# Redesigning a minibinder for the potassium binding protein Kbp

Target, bacterial Kbp: MALADKYGDVLGLAQQLGVKNGNWKEEGGKIHMWGTTDYQLQANQLWDKIKEHPGWENEVVADIKADKKDIFGTYTVASGDTLSKLAKRFYGDAMKYPAIFEANRDVLKDPDKIQVGQTLNIPNP

Starting binder: QSERELVRELRALIREARNMNPFSLYVQARRLLAKAKRVRLSPSGRRAIERAIRELERRARRRQ

Co-folded model of the target and the binder:
Amino acid sequence: MALADKYGDVLGLAQQLGVKNGNWKEEGGKIHMWGTTDYQLQANQLWDKIKEHPGWENEVVADIKADKKDIFGTYTVASGDTLSKLAKRFYGDAMKYPAIFEANRDVLKDPDKIQVGQTLNIPNP
Amino acid sequence: QSERELVRELRALIREARNMNPFSLYVQARRLLAKAKRVRLSPSGRRAIERAIRELERRARRRQ
């Protein structure tokens, strides 16, 4: 169970994100995992977690699909987040933060005042 | 007793395993393994419980 132990953080994240219609197995010296996330954002979170492991290219076979395409995803604000940091993370461009602000005017009054625990809709890039 | 409580949790997980999301089953099986390390068990009891939990992880795998 060596690879399932090593990539337990990835399998745990898959549980937390609610990956559906999926499974995992160890075969041929690799850990295989597959399934469907609600949005591309969650699929990217899983890939980011995989890529944190040195040597993942030789150890992981993953097939992660996103089910819904109307937005990039939903995101729960964590400590230290700002809209510009999220725009840099999700779009590669901190200056795109107004797109996130405008998509969340129902819960955000000020782009500089987001709160830990708020769930934001992240529009497609 | 701690051992009896662990066995009850394991039996409950076995009953629910076929209806669980495989990633949820992985997480619960790993939680029980960690708990088993903290419970006083005979060496044979530990081996039997850990074997059962690992078998349970394998049963979570569903073909798609």

Every structure here is computed rather than measured, as is every verdict on whether a substitution strengthens, weakens or maintains binding.

## Round 1: P22G + A52G

What do glycines in the binder's second and third helices do?

Prediction: The effect is strongly negative relative to the starting design, our first parent. The binder's Pro22 rests against the target's Asn23, while Ala52 has no consistent target contact. The variant cannot be placed reliably on Kbp. Glycine may loosen either helix, but the two effects cannot be separated.

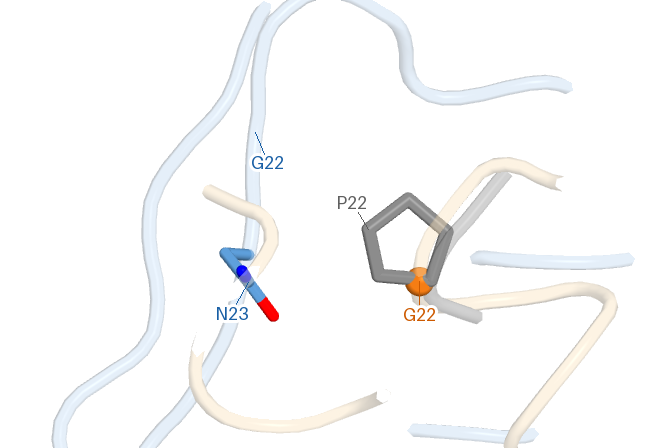
P22G overlaid on the parent's pose near target Gly22 and Asn23, with the old side chain gray, the new residue orange and the target blue. Here and below, any dashes link polar atoms that lie close in one sampled model; some don't hold up in repeat predictions, and the text doesn't count them.

## Round 2: P22G + F23L

What if P22G is paired with leucine at the next position?

Prediction: This variant is predicted to bind far worse. The parent's Phe23 nestles among the target's Leu11, Ala14, Gln15, Val19, Gly22, Asn23 and Trp24. With both that ring and Pro22 gone, no dependable binding arrangement emerges.

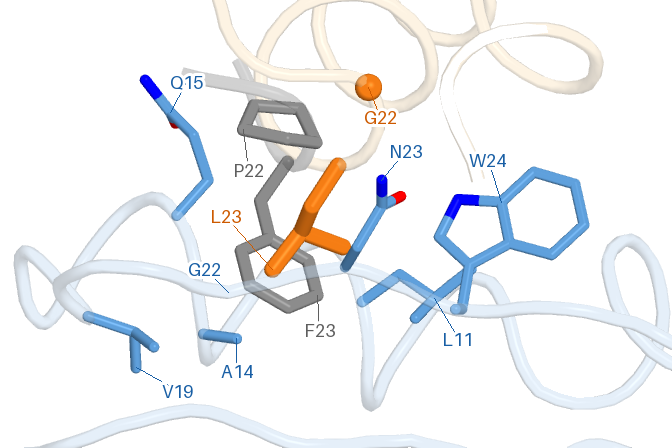
P22G + F23L with target Leu11, Ala14, Gln15, Val19 and Trp24.

## Round 3: F23L

How does the leucine fare alone?

Prediction: The calculation strongly disfavors it. Even with the binder's Pro22 intact, the complex is uncertain. Leucine is hydrophobic but smaller than phenylalanine and not flat, so it probably fills the largely nonpolar site between the target's helix and strand less well.

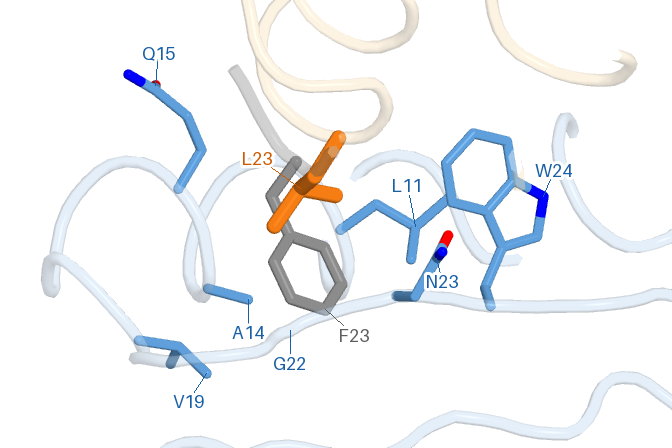
F23L beside target Leu11, Val19 and Trp24.

## Round 4: R31A

Can alanine replace this arginine in the binder's second helix?

Prediction: Predicted affinity is much lower. Arg31 has no lasting contact with Kbp, yet the alanine variant finds no reliable placement. The contacts do not explain this result.

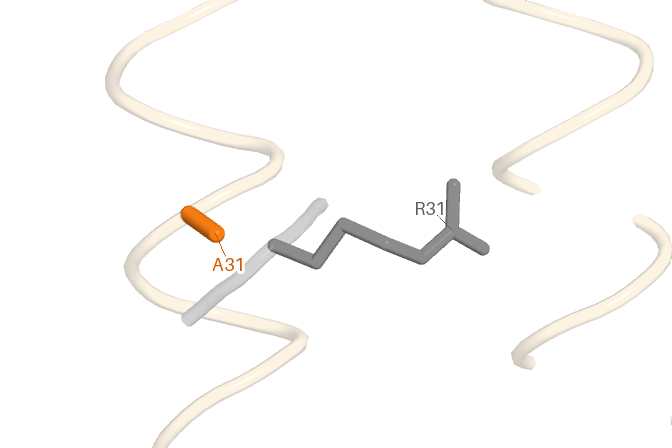
R31A, with no target residue close enough to draw.

## Round 5: E57Y

What happens when a glutamate in the binder's third helix becomes tyrosine?

Prediction: The effect is positive. Glu57 lies against the target's Met1, whereas Tyr57 meets the target's Trp24. An aromatic ring plausibly suits that tryptophan better than a carboxylate would. E57Y is carried forward in the new parent.

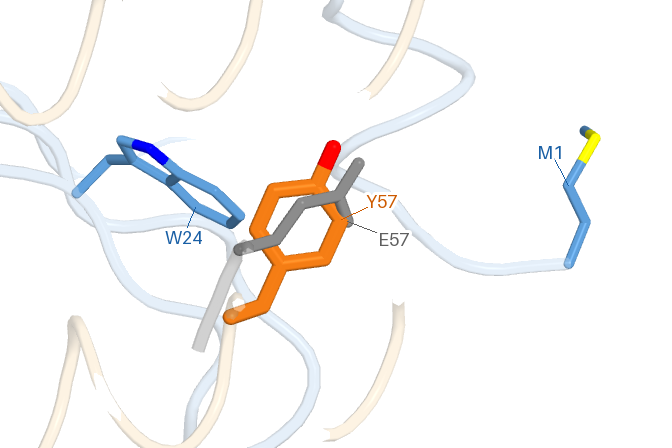
E57Y with target Met1 and Trp24.

## Round 6: F23P

How does proline do at binder position 23?

Prediction: It is predicted to bind much worse than the parent. The broad contact of Phe23 gives way to an unresolved complex. Proline's small ring probably cannot reach as far toward the target's Leu11 and Trp24, and it may also distort the helix.

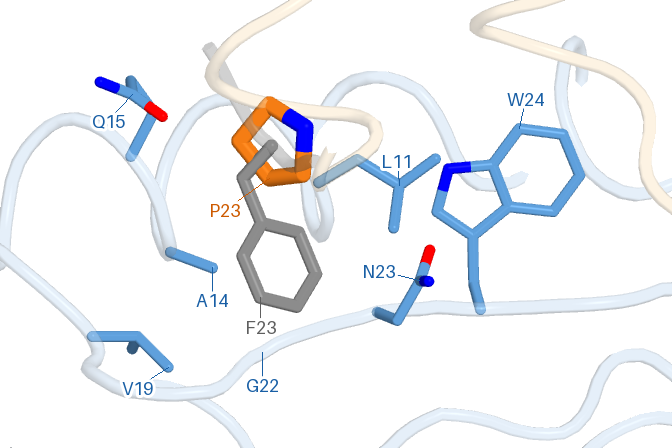
F23P near target Leu11, Val19 and Trp24.

## Round 7: R61F

What does an aromatic ring do late in the binder's third helix?

Prediction: The substitution is disfavored by the calculation. In this parent, Arg61 lies along the target's Lys25, while Phe61 touches Trp24, Lys25 and Glu26. Wider contact brings no gain, perhaps because this partly charged stretch prefers a polar neighbor.

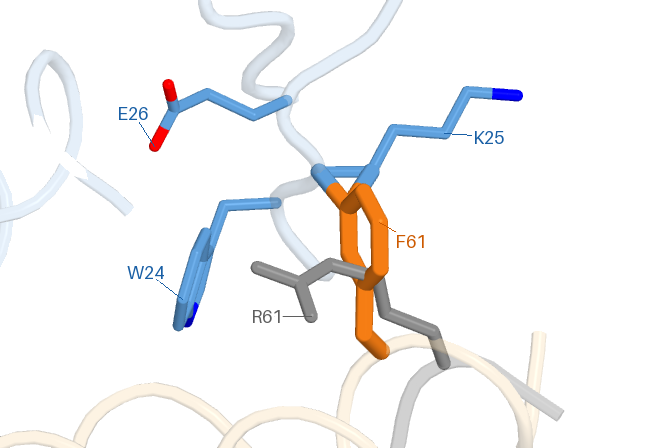
R61F beside target Trp24, Lys25 and Glu26.

## Round 8: Y26F

What if Tyr26, in the binder's second helix, loses its hydroxyl?

Prediction: Affinity is computed to be lower. Phe26 still sits against the target's Ala4, Gly8, Leu11 and Trp24, but the hydrogen bond to the Ala4 backbone is gone. So is the salt bridge between binder Arg30 and target Asp5, suggesting that the hydroxyl helps align this part of the interface.

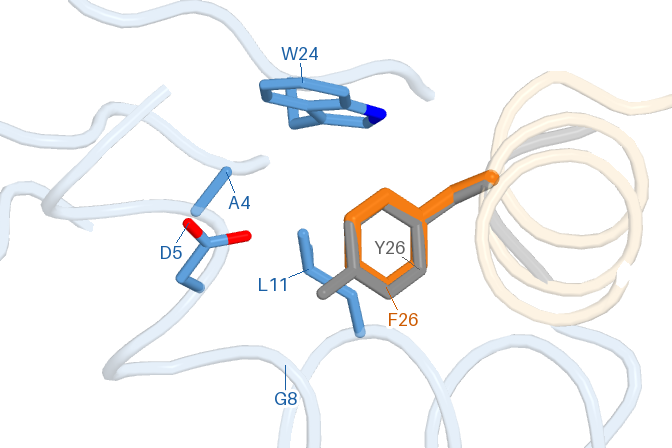
Y26F with target Ala4, Asp5, Gly8, Leu11 and Trp24.

## Round 9: Y57F

And the same swap at binder position 57?

Prediction: The effect is strongly negative. Tyr57 leans on the target's Trp24, but with phenylalanine the binder has no well-defined position. The hydroxyl appears to matter, although the parent's contacts show no hydrogen bond that would explain why.

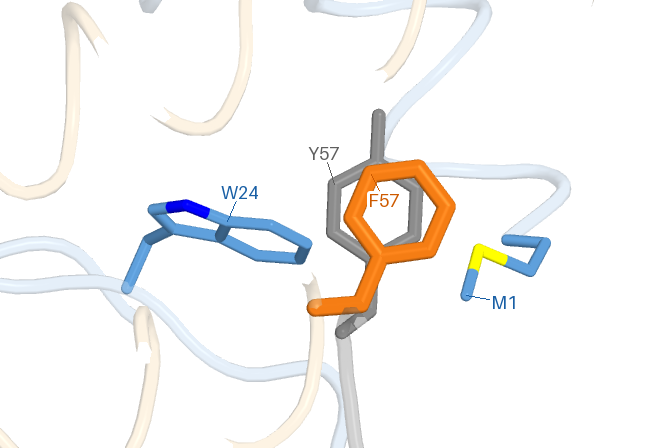
Y57F near target Met1 and Trp24.

## Round 10: R61I

How does a branched hydrocarbon compare with the binder's Arg61?

Prediction: The variant is predicted to bind worse. Ile61 trades arginine's contact with the target's Lys25 for one with Trp24. As with phenylalanine, a purely nonpolar side chain seems a poor match here.

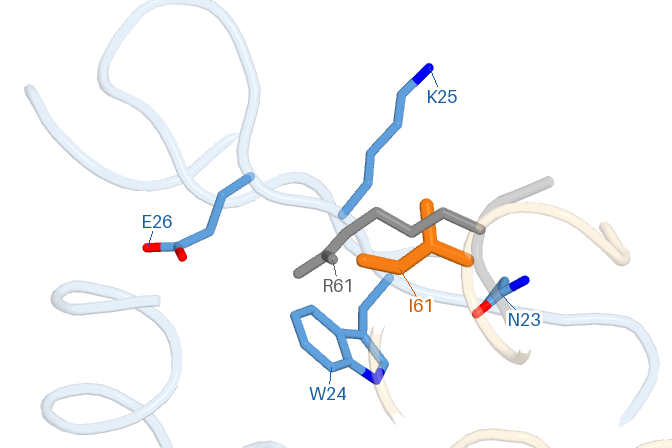
R61I with target Asn23, Trp24, Lys25 and Glu26.

## Round 11: F23L

How does this leucine behave now that the parent carries Tyr57?

Prediction: Predicted affinity again falls sharply. Without the Phe23 ring, the binder cannot be placed with any certainty. Tyr57 also touches the target's Trp24, but apparently cannot compensate.

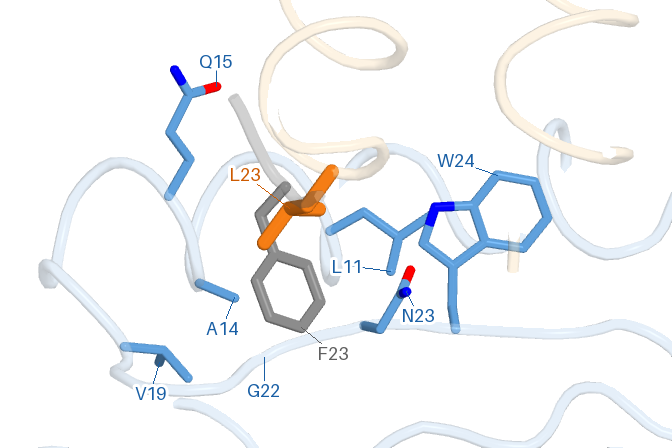
F23L beside target Leu11, Val19 and Trp24.

## Round 12: F23E

What does a negative charge do at binder position 23?

Prediction: The calculation strongly disfavors it. The binder docks differently, with Glu23 touching the target's Val61 and forming a salt bridge to its Lys30. All of Phe23's original contacts are lost, plausibly because burying a charge in that nonpolar site is costly.

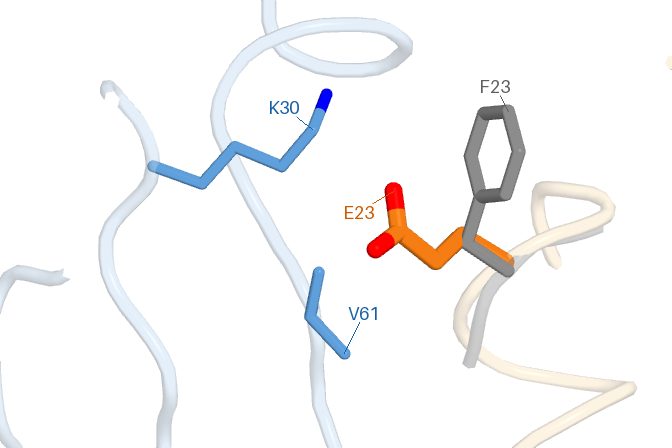
F23E near target Lys30 and Val61, with the old binder overlaid on the new pose.

## Round 13: F23L + V39A

What if F23L comes with a smaller side chain in a binder loop?

Prediction: The pair is predicted to bind far worse. The binder's Val39 has no persistent contact with Kbp, and the variant yields no trustworthy complex. Losing Phe23 is enough for that in other rounds, so little can be concluded about V39A.

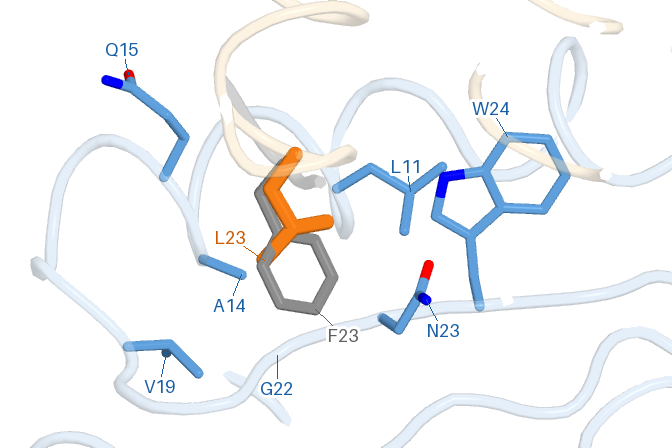
F23L with target Leu11, Val19 and Trp24.

## Round 14: Y26V

Can valine stand in for the binder's Tyr26?

Prediction: The effect is large and negative, and the binding arrangement becomes uncertain. Valine offers neither the hydroxyl that bonds to the target's Ala4 nor the ring that covers Gly8, Leu11 and Trp24. The milder loss with Y26F suggests that the ring has value of its own.

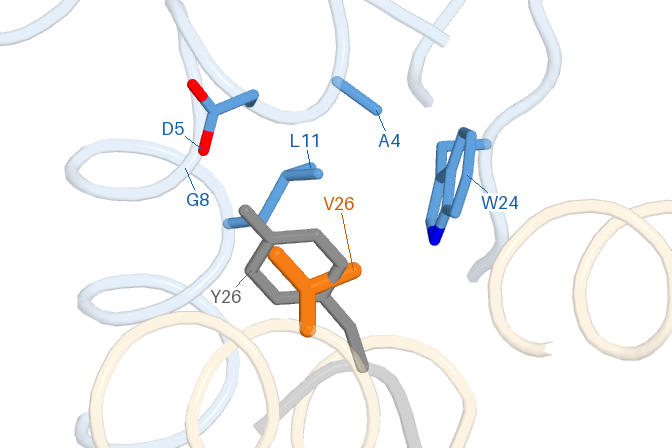
Y26V near target Ala4, Gly8, Leu11 and Trp24.

## Round 15: N21D + S24Q

What follows from changing polar residues around the start of the binder's second helix?

Prediction: Computed affinity is much lower, with no convincing placement. The parent's Asn21, in a loop, hydrogen-bonds to the backbone of target Val19, and Ser24 grazes target Gln15. Aspartate lacks asparagine's side-chain donor and glutamine adds bulk, so either could be responsible.

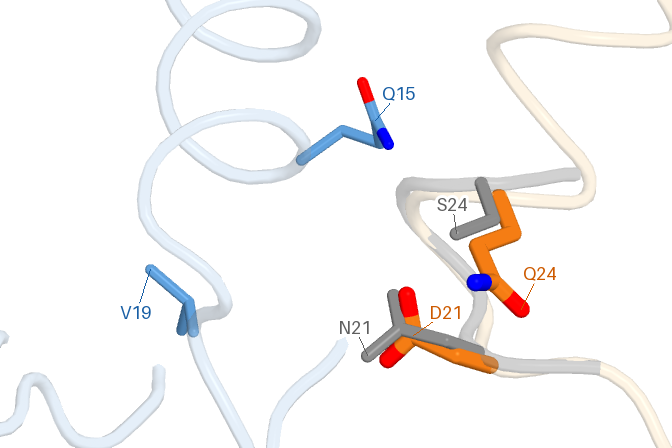
N21D + S24Q overlaid on the parent's pose, with target Gln15 and Val19.

## Round 16: P22T + Y26N

How do threonine and asparagine fare in the binder's second helix?

Prediction: They are heavily disfavored by the calculation, and the complex is poorly defined. Pro22, which meets the target's Asn23, and Tyr26, which bonds to its Ala4, are both replaced. Losing the aromatic ring could suffice, as Y26V suggests, but neither substitution is tested alone.

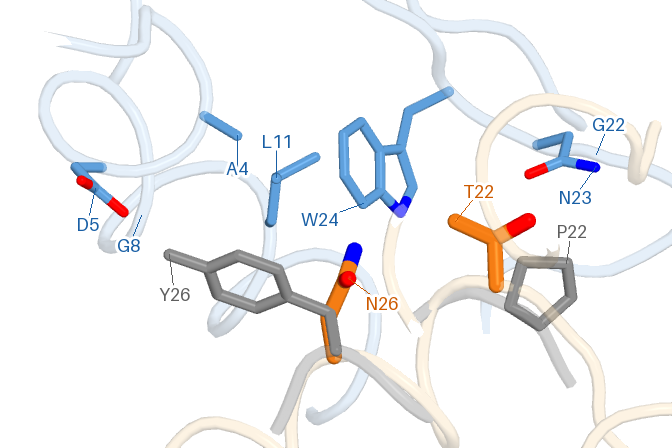
P22T + Y26N overlaid on the parent's pose, with target Ala4, Leu11, Asn23 and Trp24.

## Round 17: S24T + R61Q

What about threonine in the binder's second helix and glutamine in its third?

Prediction: This variant is predicted to bind far better. Thr24, like serine, only brushes the target's Gln15. Gln61 keeps arginine's contact with target Lys25, adds one with Trp24 and hydrogen-bonds to the Trp24 backbone, which the phenylalanine and isoleucine side chains cannot do. That bond is a plausible source of the gain, but neither substitution can be credited alone. Both are carried forward.

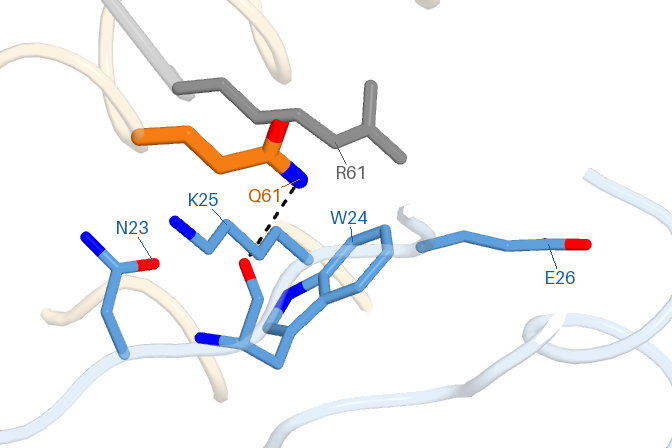
R61Q beside target Asn23, Trp24, Lys25 and Glu26.

## The resulting design

The best design overall carries S24T + E57Y + R61Q. Its modelled interface is confident, and it is predicted to bind far better than the start.

Final binder: QSERELVRELRALIREARNMNPFTLYVQARRLLAKAKRVRLSPSGRRAIERAIRELYRRAQRRQ

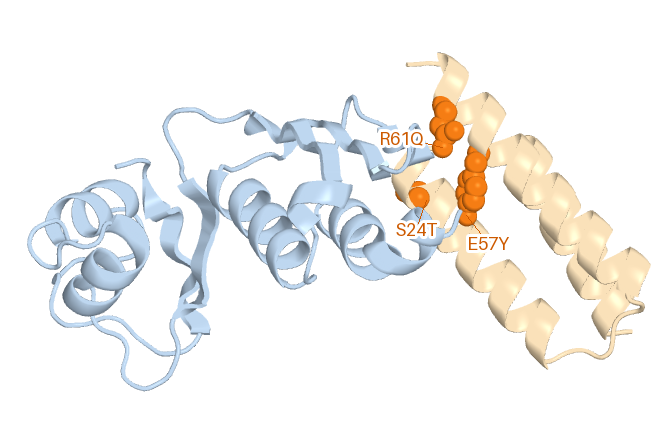
The whole final complex, with the target pale blue, the binder pale orange and the side chains that differ from the start as orange spheres.

## What Kbp wants from a binder

The predictions favor aromatic residues around the target's Trp24. Binder position 23 calls for phenylalanine, which fits among Leu11, Ala14, Val19 and Trp24. Position 26 calls for tyrosine, with its ring against the target's helix and its hydroxyl bonded to the Ala4 backbone. Tyrosine is also preferred at 57, where it touches the target's Met1 and Trp24 in the final model.

Polar contacts surround this core. The binder's Asn21, Ala60 and Gln61 hydrogen-bond to the target's Val19, Asn23 and Trp24, respectively, and binder Arg30 pairs with target Asp5. Glutamine at 61 is favored in combination with threonine at 24.

The calculations argue against leucine, proline or glutamate at 23, valine at 26, phenylalanine at 26 or 57, and phenylalanine or isoleucine at 61. Keeping the binder's Asn21 and Pro22 is prudent, though they are only changed alongside other residues. Even positions without steady target contact deserve care, as the large predicted loss with R31A shows.